Mutating a minibinder against an Aeromonas DUF2384 protein

The target is a DUF2384 domain-containing protein from Aeromonas.

Target sequence: MGEKLPFRVATREELLARGYVLSLAELNLPASPELDQIISVLQAQRGPVAMAIWFQSANGWLGSARPVDVVRRISPGEMSDVLHAARREVARIEHG

Starting binder sequence: SEVLDVIVRYRDPDRPDGRPLIQLFRVEIEHPSPGRPVTYTITPSGRPPVTVTAPRLLTRAELEAVVERELRRGLPHPERVAVDIIIIFQN

The predicted pose of the binder on its target:
Amino acid sequence: MGEKLPFRVATREELLARGYVLSLAELNLPASPELDQIISVLQAQRGPVAMAIWFQSANGWLGSARPVDVVRRISPGEMSDVLHAARREVARIEHG
Amino acid sequence: SEVLDVIVRYRDPDRPDGRPLIQLFRVEIEHPSPGRPVTYTITPSGRPPVTVTAPRLLTRAELEAVVERELRRGLPHPERVAVDIIIIFQN
Repeated sequence: MGEKLPFRVATREELLARGYVLSLAELNLPASPELDQIISVLQAQRGPVAMAIWFQSANGWLGSARPVDVVRRISPGEMSDVLHAARREVARIEHG
Repeated sequence: SEVLDVIVRYRDPDRPDGRPLIQLFRVEIEHPSPGRPVTYTITPSGRPPVTVTAPRLLTRAELEAVVERELRRGLPHPERVAVDIIIIFQN
């Protein structure tokens, strides 16, 4: 990028002060092969903080459910929905 | 190009539990050279991307306004929603 942003972005400390959970470990997600696959897809394009926030965010591919709440139900069909949401999240439409 | 993440914390009175909600937006900025238009690709989590062009880099307030507009566009009753805070970060 040849031009600097005209504003400063938030630091990790500022995010913590606002109460956001910034790591997957702190979300205490139930371990499963399906969760591992979801994480693998997201981390190709998302850093660890953005990934943690993604799980906490309302997601339109999930009917406005949060991925964290869906994965905690540990239902194979719902885990597939979260995997598809993750794939759509990192997919990029070619742009010029 | 540059990537930003934007978190919007908001409340929706139609949600029965009343808890604050979070929407994450990925903002990709393409600025080929000074003096040329800037392209913003804004992707709300769980929604398709939208493209916005500007003659120069947006200020914080301008970017926040665009993101809030995109949040509300995806809500069934946008006028009822209260935005608590918008935070911009890079990971």

All structures and outcomes here come from computation, and none from experiment.

The first design makes two binder mutations, Ile22→Gln and Arg47→Gly. Ile22, on strand 2, rests against target Tyr20 and Ser57 and shares a backbone hydrogen bond with target Ala58, while Arg47, in a loop, grazes target Trp61. Think of the pair as a predicted upgrade to binding. Gln22 keeps the old contacts and adds hydrogen bonds to the target's Tyr20, Ser57 and Gln56 backbone, and Gly47 still only grazes Trp61. An amide plausibly suits these polar neighbors, but neither mutation can be credited separately. Both carry forward into the incumbent, the best design so far, on which each new design is built.

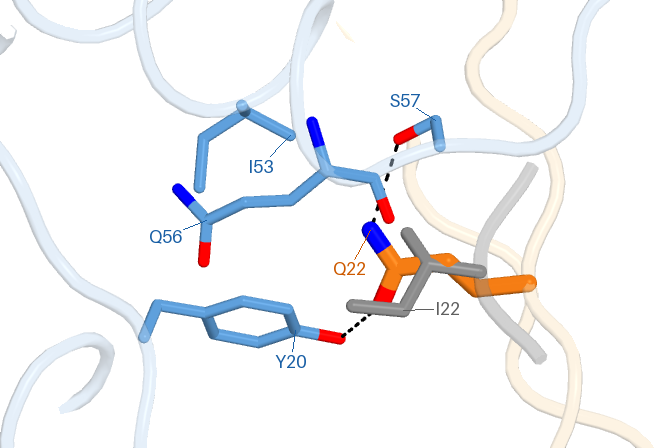
Binder Ile22→Gln beside target Tyr20, Ile53, Gln56 and Ser57, with the old side chain gray, the new one orange and target residues blue. In every panel, a dashed line is a polar contact in that particular model; the text counts only contacts that most of the models share.

Leu57→His changes a binder loop residue lying against target Glu3 and Pro6. The variant's predicted affinity, set against the incumbent's, comes out even. Histidine keeps the Pro6 contact but gives up Glu3, and binder His31 loses its hydrogen bond to the Glu3 backbone. Touching Glu3 therefore seems to matter little. Leu57 stays.

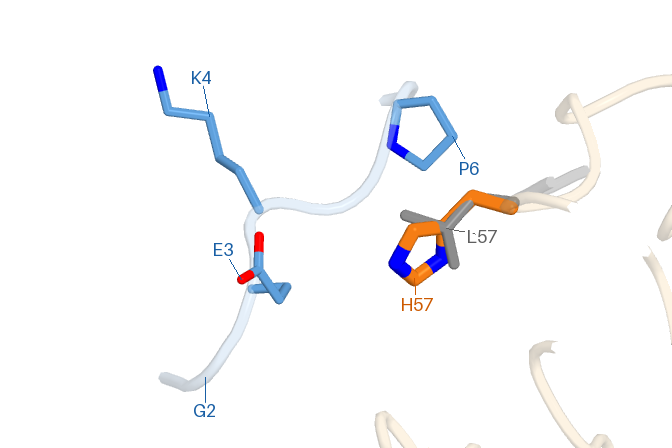
Binder Leu57→His with target Gly2, Glu3, Lys4 and Pro6.

On binder strand 5, Phe89→Ile replaces a ring nestled among target Leu15, Val49, Ala50 and Ile53. Should this mutation be made, recognition of the target is predicted to deteriorate sharply. Isoleucine reaches only Leu15. Binder Gln22 also stops leaning on target Ser57, and binder Glu28 loses its salt bridge to target Arg92. Being hydrophobic is apparently not enough here: the smaller, branched side chain probably cannot span the patch that the ring covers. Phe89 is retained.

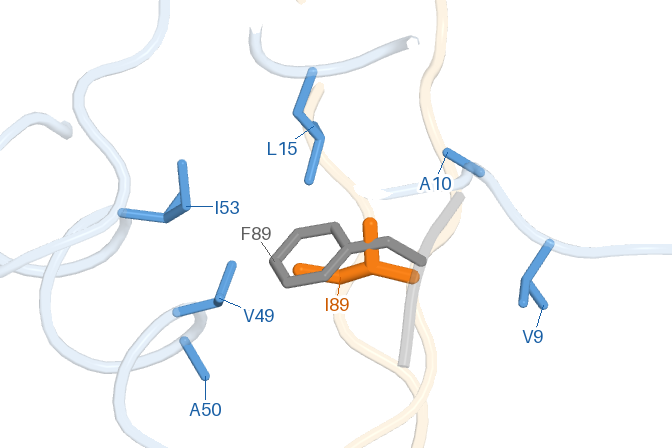
Binder Phe89→Ile among target Val9, Ala10, Leu15, Val49, Ala50 and Ile53.

Pro34→Leu alters a binder loop position with no stable contact to the target. Per the model, it probably does not alter affinity. Leucine finds no partner either, and extra hydrophobic surface presumably earns nothing without something to bury it against. The incumbent stands.

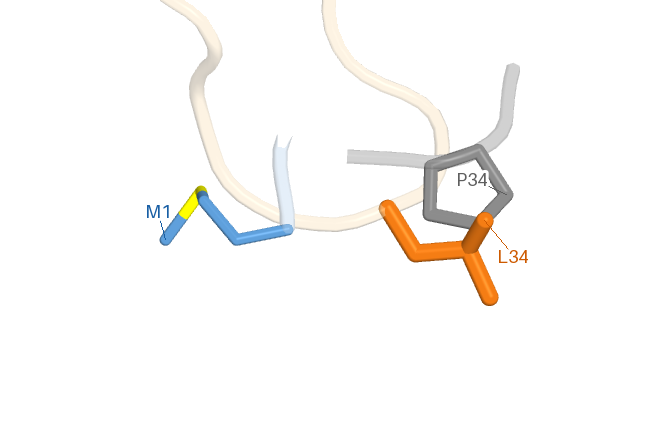
Binder Pro34→Leu, drawn with target Met1.

In another binder loop, Ser45→Thr changes a residue whose backbone hydrogen bonds to that of target Gly60. Given this mutation, the variant is expected to fall short of the incumbent in binding. Threonine settles against target Trp54 and Asn59, but the Gly60 bond disappears, as does the backbone bond from binder Gly46 to target Trp61. Target Arg92 trades its salt bridge with binder Glu28 for contacts with binder Thr43 and Pro49, and binder Asp5 pairs with target Arg46. Threonine branches close to the backbone, which may push the loop out of position. Ser45 stays.

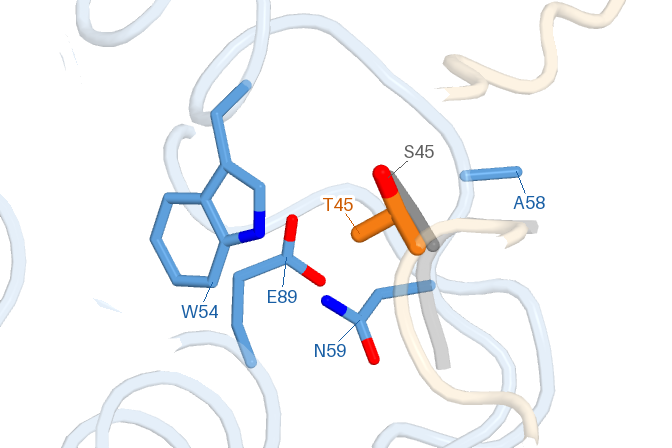
Binder Ser45→Thr near target Trp54, Ala58, Asn59 and Glu89.

Ser45→Pro puts a ring at the same binder position, where serine bonds through its backbone to target Gly60. In the prediction, this leaves the binder about as potent as the incumbent. Proline preserves the Gly60 bond, presumably through its carbonyl, since it has no amide hydrogen. As with threonine, binder Gly46 releases target Trp61 and binder Asp5 gains target Arg46. Those shared changes cannot alone explain threonine's result, which makes the Gly60 bond a likelier factor. Proline is not adopted.

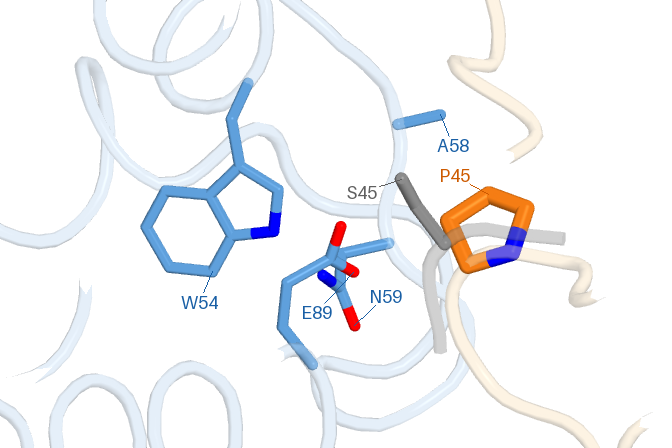
Binder Ser45→Pro near target Trp54, Ala58, Asn59 and Glu89.

Leu4→Glu falls on binder strand 1, where leucine lies against target Leu5 and Phe7. Think of it as a downgrade to modelled binding. Glutamate still touches Leu5 but loses Phe7, and binder His31 and Leu57 both let go of target Glu3. A carboxylate is costly to pull out of water, and these nonpolar neighbors probably offer it no compensation. Leu4 remains.

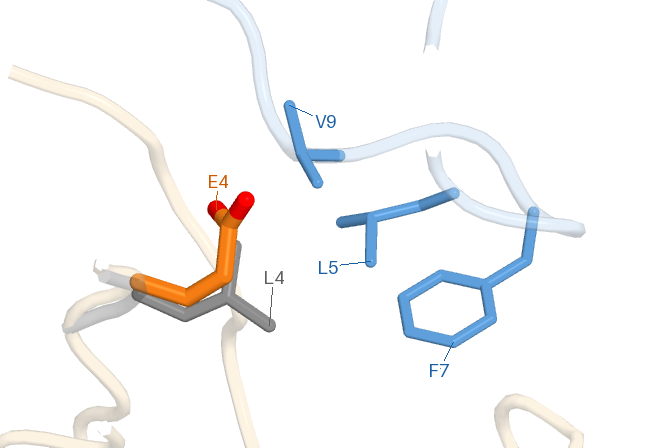
Binder Leu4→Glu beside target Leu5, Phe7 and Val9.

His31→Asp replaces the binder loop residue that hydrogen bonds to the backbone of target Glu3. Its computed affinity comes out level with the incumbent's. Aspartate makes no lasting contact, but binder Pro32 picks up a backbone bond to Glu3, and binder Asn91 meets target Pro48. The histidine's bond appears dispensable or easily replaced. The incumbent is unchanged.

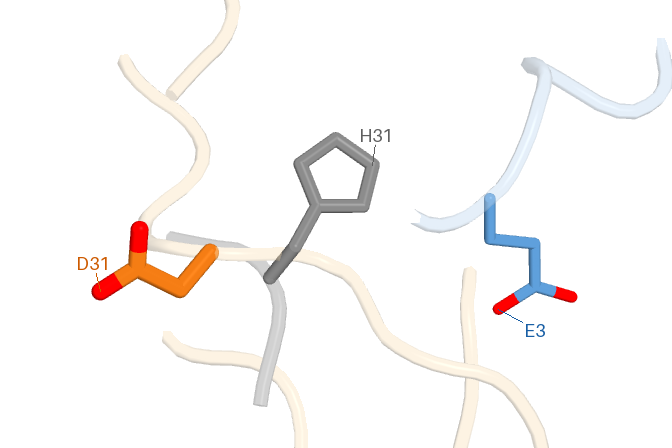
Binder His31→Asp with target Glu3.

Ile85→Arg, on binder strand 5, changes a side chain resting on target Arg18. With this mutation, recognition of the target is expected to continue unaltered. The new arginine still lies against Arg18, bringing two positive charges close together. Contact between the long side chains may offset their repulsion. Ile85 stays in the incumbent.

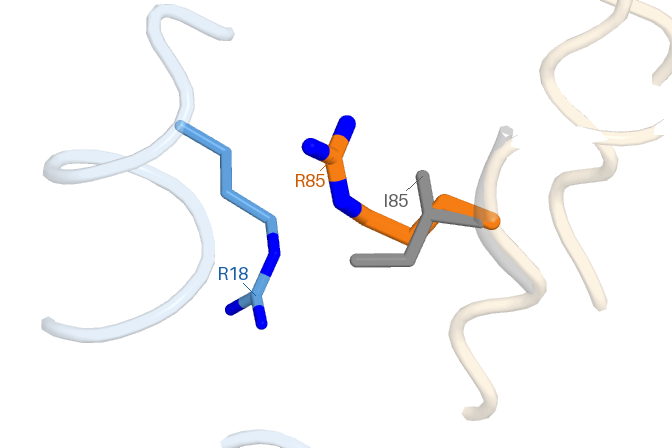
Binder Ile85→Arg beside target Arg18.

Arg15→Glu reverses the charge of a binder loop residue that has no regular partner on the target. According to the model, affinity probably does not change. Glutamate is likewise unengaged, and the only loss is the bond from binder His31 to target Glu3. Charge seems unimportant at this position, and the mutation is dropped.

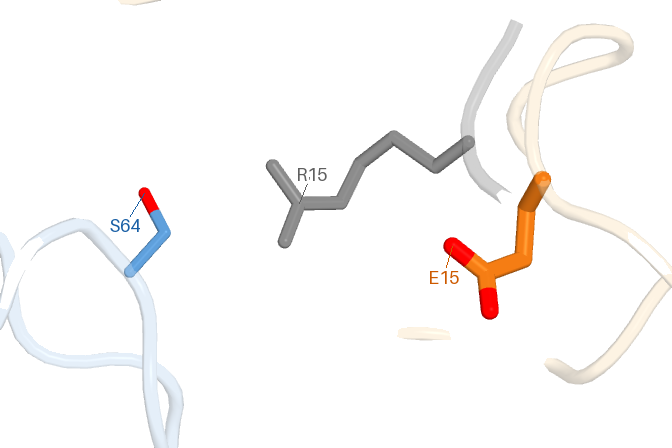
Binder Arg15→Glu, drawn with target Ser64.

The next design combines Arg19→Glu and Gln90→Ala, both in binder loops. Arg19 sits near the like charge of target Arg66, and Gln90 leans on target Val9. Given both mutations, the variant is expected to equal the incumbent in binding. Glu19 forms no salt bridge or other stable contact, Ala90 only brushes Val9, and binder Asn91 gains a hydrogen bond to the backbone of target Gly47. Relieved repulsion might cancel lost packing, or neither might matter much. Neither mutation is kept.

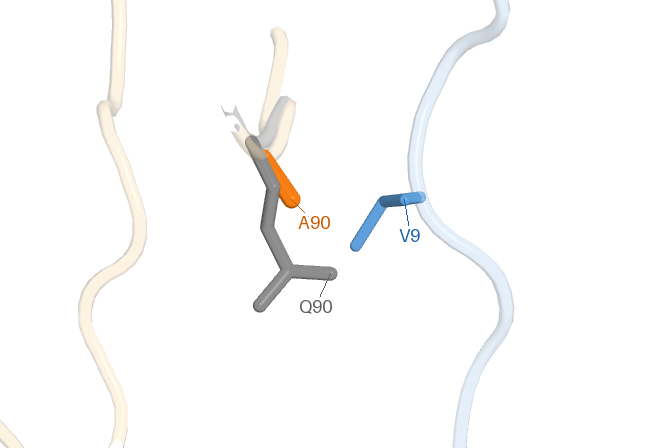
Binder Gln90→Ala beside target Val9.

Asn91→Asp changes the binder's C-terminal residue, which skims target Gly47, Pro48, Val49 and Ala50. The prediction is that this may render the binder more potent than the incumbent. Aspartate fits against the target's Gly47, Val49 and Ala50 and hydrogen bonds to their backbones. A target helix begins here, and the first turn of a helix offers free amide groups and a partial positive charge, so the carboxylate probably acts as a cap. Binder His31 loses its bond to target Glu3. This design becomes the incumbent.

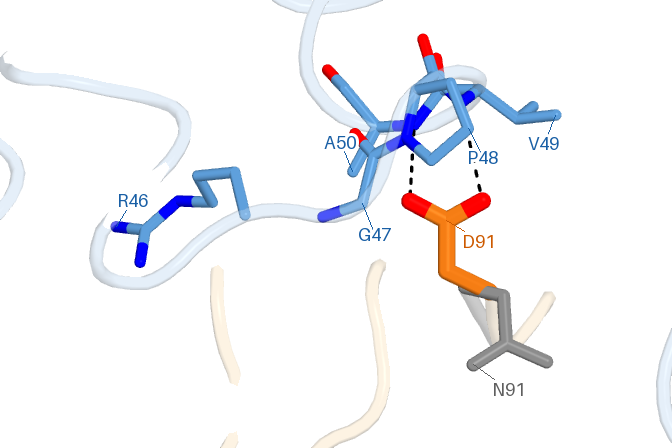
Binder Asn91→Asp with target Arg46, Gly47, Pro48, Val49 and Ala50.

Asp5→Asn removes a charge from binder strand 1, at a residue in faint contact with target Ala50. Think of it as neutral for predicted binding. Asparagine touches Ala50 just as faintly. Binder Glu2 gains contact with target Leu5, while binder Arg26 and Arg60 lose hydrogen bonds to the backbones of target Gln45 and Arg8, respectively. These shifts may be minor or may balance out. Asp5 stays.

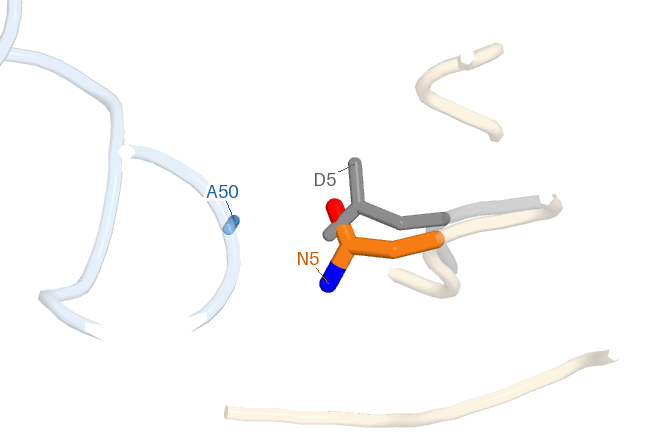
Binder Asp5→Asn near target Ala50.

Ile85→Glu returns to the binder's strand 5 isoleucine that rests on target Arg18. Set against the incumbent, this variant comes out ahead in computed affinity. Glutamate forms a salt bridge with Arg18 and both touches and hydrogen bonds to target Tyr20. Meanwhile binder Gln22 gives up its own Tyr20 bond, binder Phe89 loses target Ile53, and binder His31 gains target Gly2. Since arginine at position 85 merely matched isoleucine, the gain likely reflects complementary charge and hydrogen bonding more than length. Glu85 joins the incumbent.

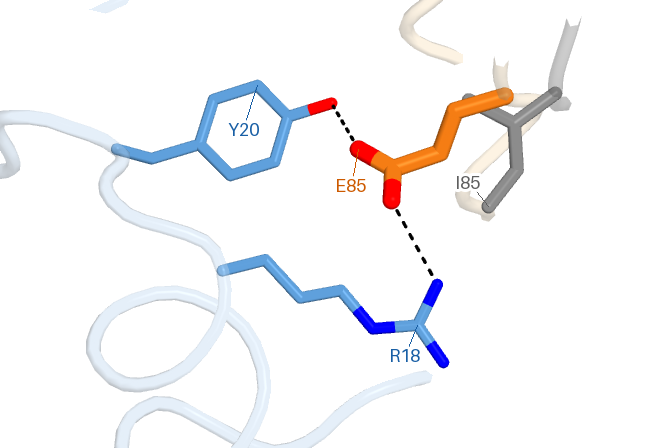
Binder Ile85→Glu beside target Arg18 and Tyr20.

His31→Asp now recurs in the updated binder, where the histidine touches target Met1 and Gly2 and hydrogen bonds to the Gly2 backbone. Should it be made here, modelled recognition will stay about the same. Aspartate again has no lasting partner, which strengthens the inference that this residue's hold on the target's N-terminal tip contributes little. His31 remains.

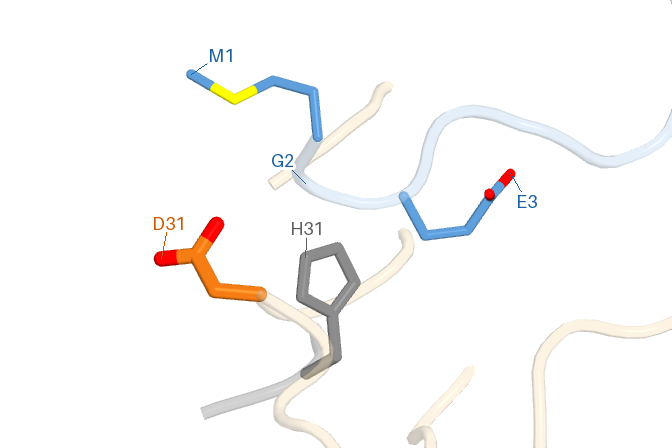
Binder His31→Asp with target Met1, Gly2 and Glu3.

Glu28→Val, on binder strand 2, comes together with Gly47→Arg, which restores the binder's original loop residue. In the incumbent, Glu28 only grazes target Arg92, while the Gly47 backbone hydrogen bonds to it. Per the model, the pair probably leaves affinity unchanged. Val28 makes no stable contact, and Arg47 brushes target Trp61. These links to Arg92 look expendable. That hints that binder Gln22 mattered more in the first design, though the accompanying valine prevents a clean comparison. Neither mutation carries forward.

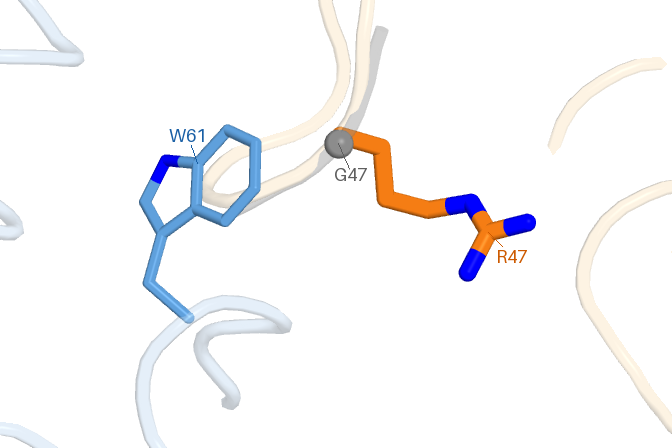
Binder Gly47→Arg near target Trp61.

Asp91→Glu lengthens the binder's terminal acid, which in the present incumbent's model only skims target Gly47, Pro48, Val49 and Ala50. Given the longer side chain, the variant is expected to match the incumbent in binding. Glutamate lies against that whole stretch and hydrogen bonds to the target backbone at Gly47, Val49 and Ala50. Either acid seems able to cap the helix, although the cap varies between models and the closer contacts bring no evident gain. Asp91 stays.

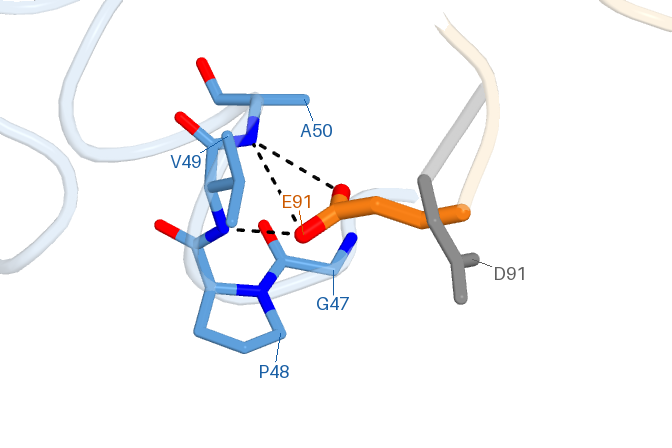
Binder Asp91→Glu with target Gly47, Pro48, Val49 and Ala50.

Arg26→Lys, on binder strand 2, replaces a residue that hydrogen bonds to the backbone of target Gln45 and lies against the similarly charged target Arg46. As modelled, it may leave the binder just as potent as the incumbent. Lysine bonds instead to the backbone of target Glu89, and binder Asp5 forms a salt bridge with Arg46. This looks like an even exchange of polar contacts, and Arg26 is retained.

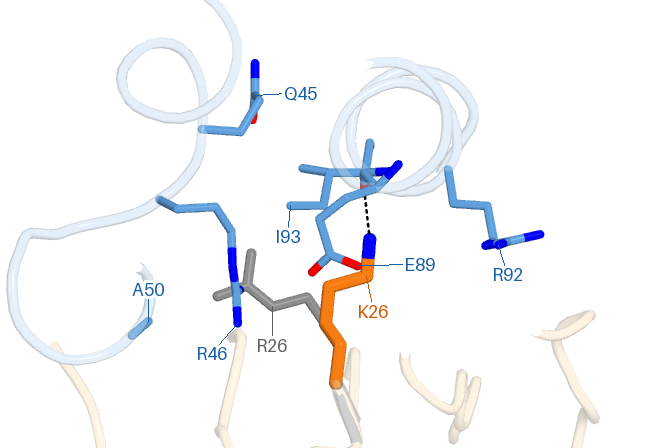
Binder Arg26→Lys among target Gln45, Arg46, Ala50, Glu89, Arg92 and Ile93.

Arg26→Leu removes the charge from the same binder position, where arginine engages target Gln45 and Arg46. Think of it as a neutral mutation for computed binding. Leucine hardly reaches Arg46, which again pairs with binder Asp5. Binder Phe89 regains target Ile53, and binder His31 no longer rests on target Gly2. The lost hydrogen bond may be offset by reduced repulsion and the new salt bridge. The incumbent stands.

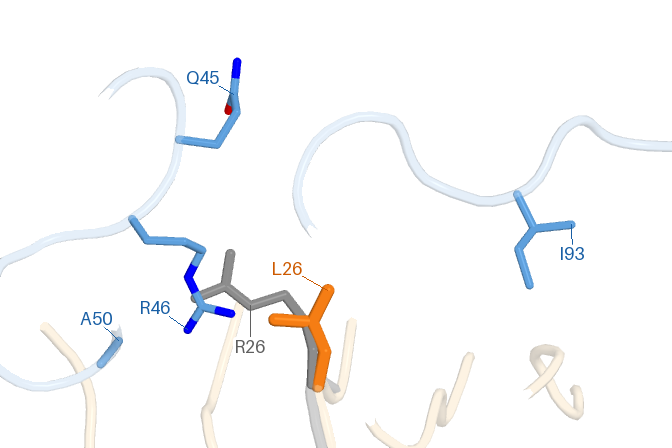
Binder Arg26→Leu among target Gln45, Arg46, Ala50 and Ile93.

The best design overall carries Ile22→Gln, Arg47→Gly, Ile85→Glu and Asn91→Asp. It is predicted to bind far better than the starting binder, and its interface is modelled with confidence.

Final binder sequence: SEVLDVIVRYRDPDRPDGRPLQQLFRVEIEHPSPGRPVTYTITPSGGPPVTVTAPRLLTRAELEAVVERELRRGLPHPERVAVDEIIIFQD

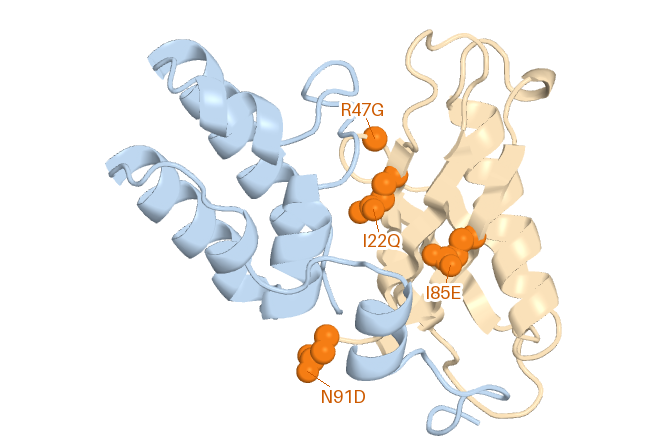
The whole final complex, with the target pale blue, the binder pale orange and the side chains that differ from the start as orange spheres.

Against this target, the predictions favor a hydrophobic center with well-matched polar groups around it. Binder position 89 is best served by a large ring, covering target Leu15, Val49 and Ala50, and position 4 by a nonpolar side chain near target Leu5. Binder Ile7, Leu24, Ile87 and Ile88 add packing across target Phe7, Leu15, Tyr20, Ile53 and Trp54, though no design tests them.

Among the polar sites, the predictions favor glutamate at binder position 85, facing target Arg18 and Tyr20, and either acid at position 91, near the start of a target helix, although that cap is not firmly formed in the final model. Binder Gln22, which bonds to target Ser57 and Ala58, is favored in combination with binder Gly47.

The changes to avoid in the binder are a smaller, branched residue at 89, an acid at 4, and threonine at 45, where the backbone bond to target Gly60 seems worth preserving. The substitutions tried at binder positions 5, 15, 19, 26, 28, 31, 34, 57 and 90 leave predicted binding about the same, so a contact that is visible in a model is not necessarily one the interface depends on.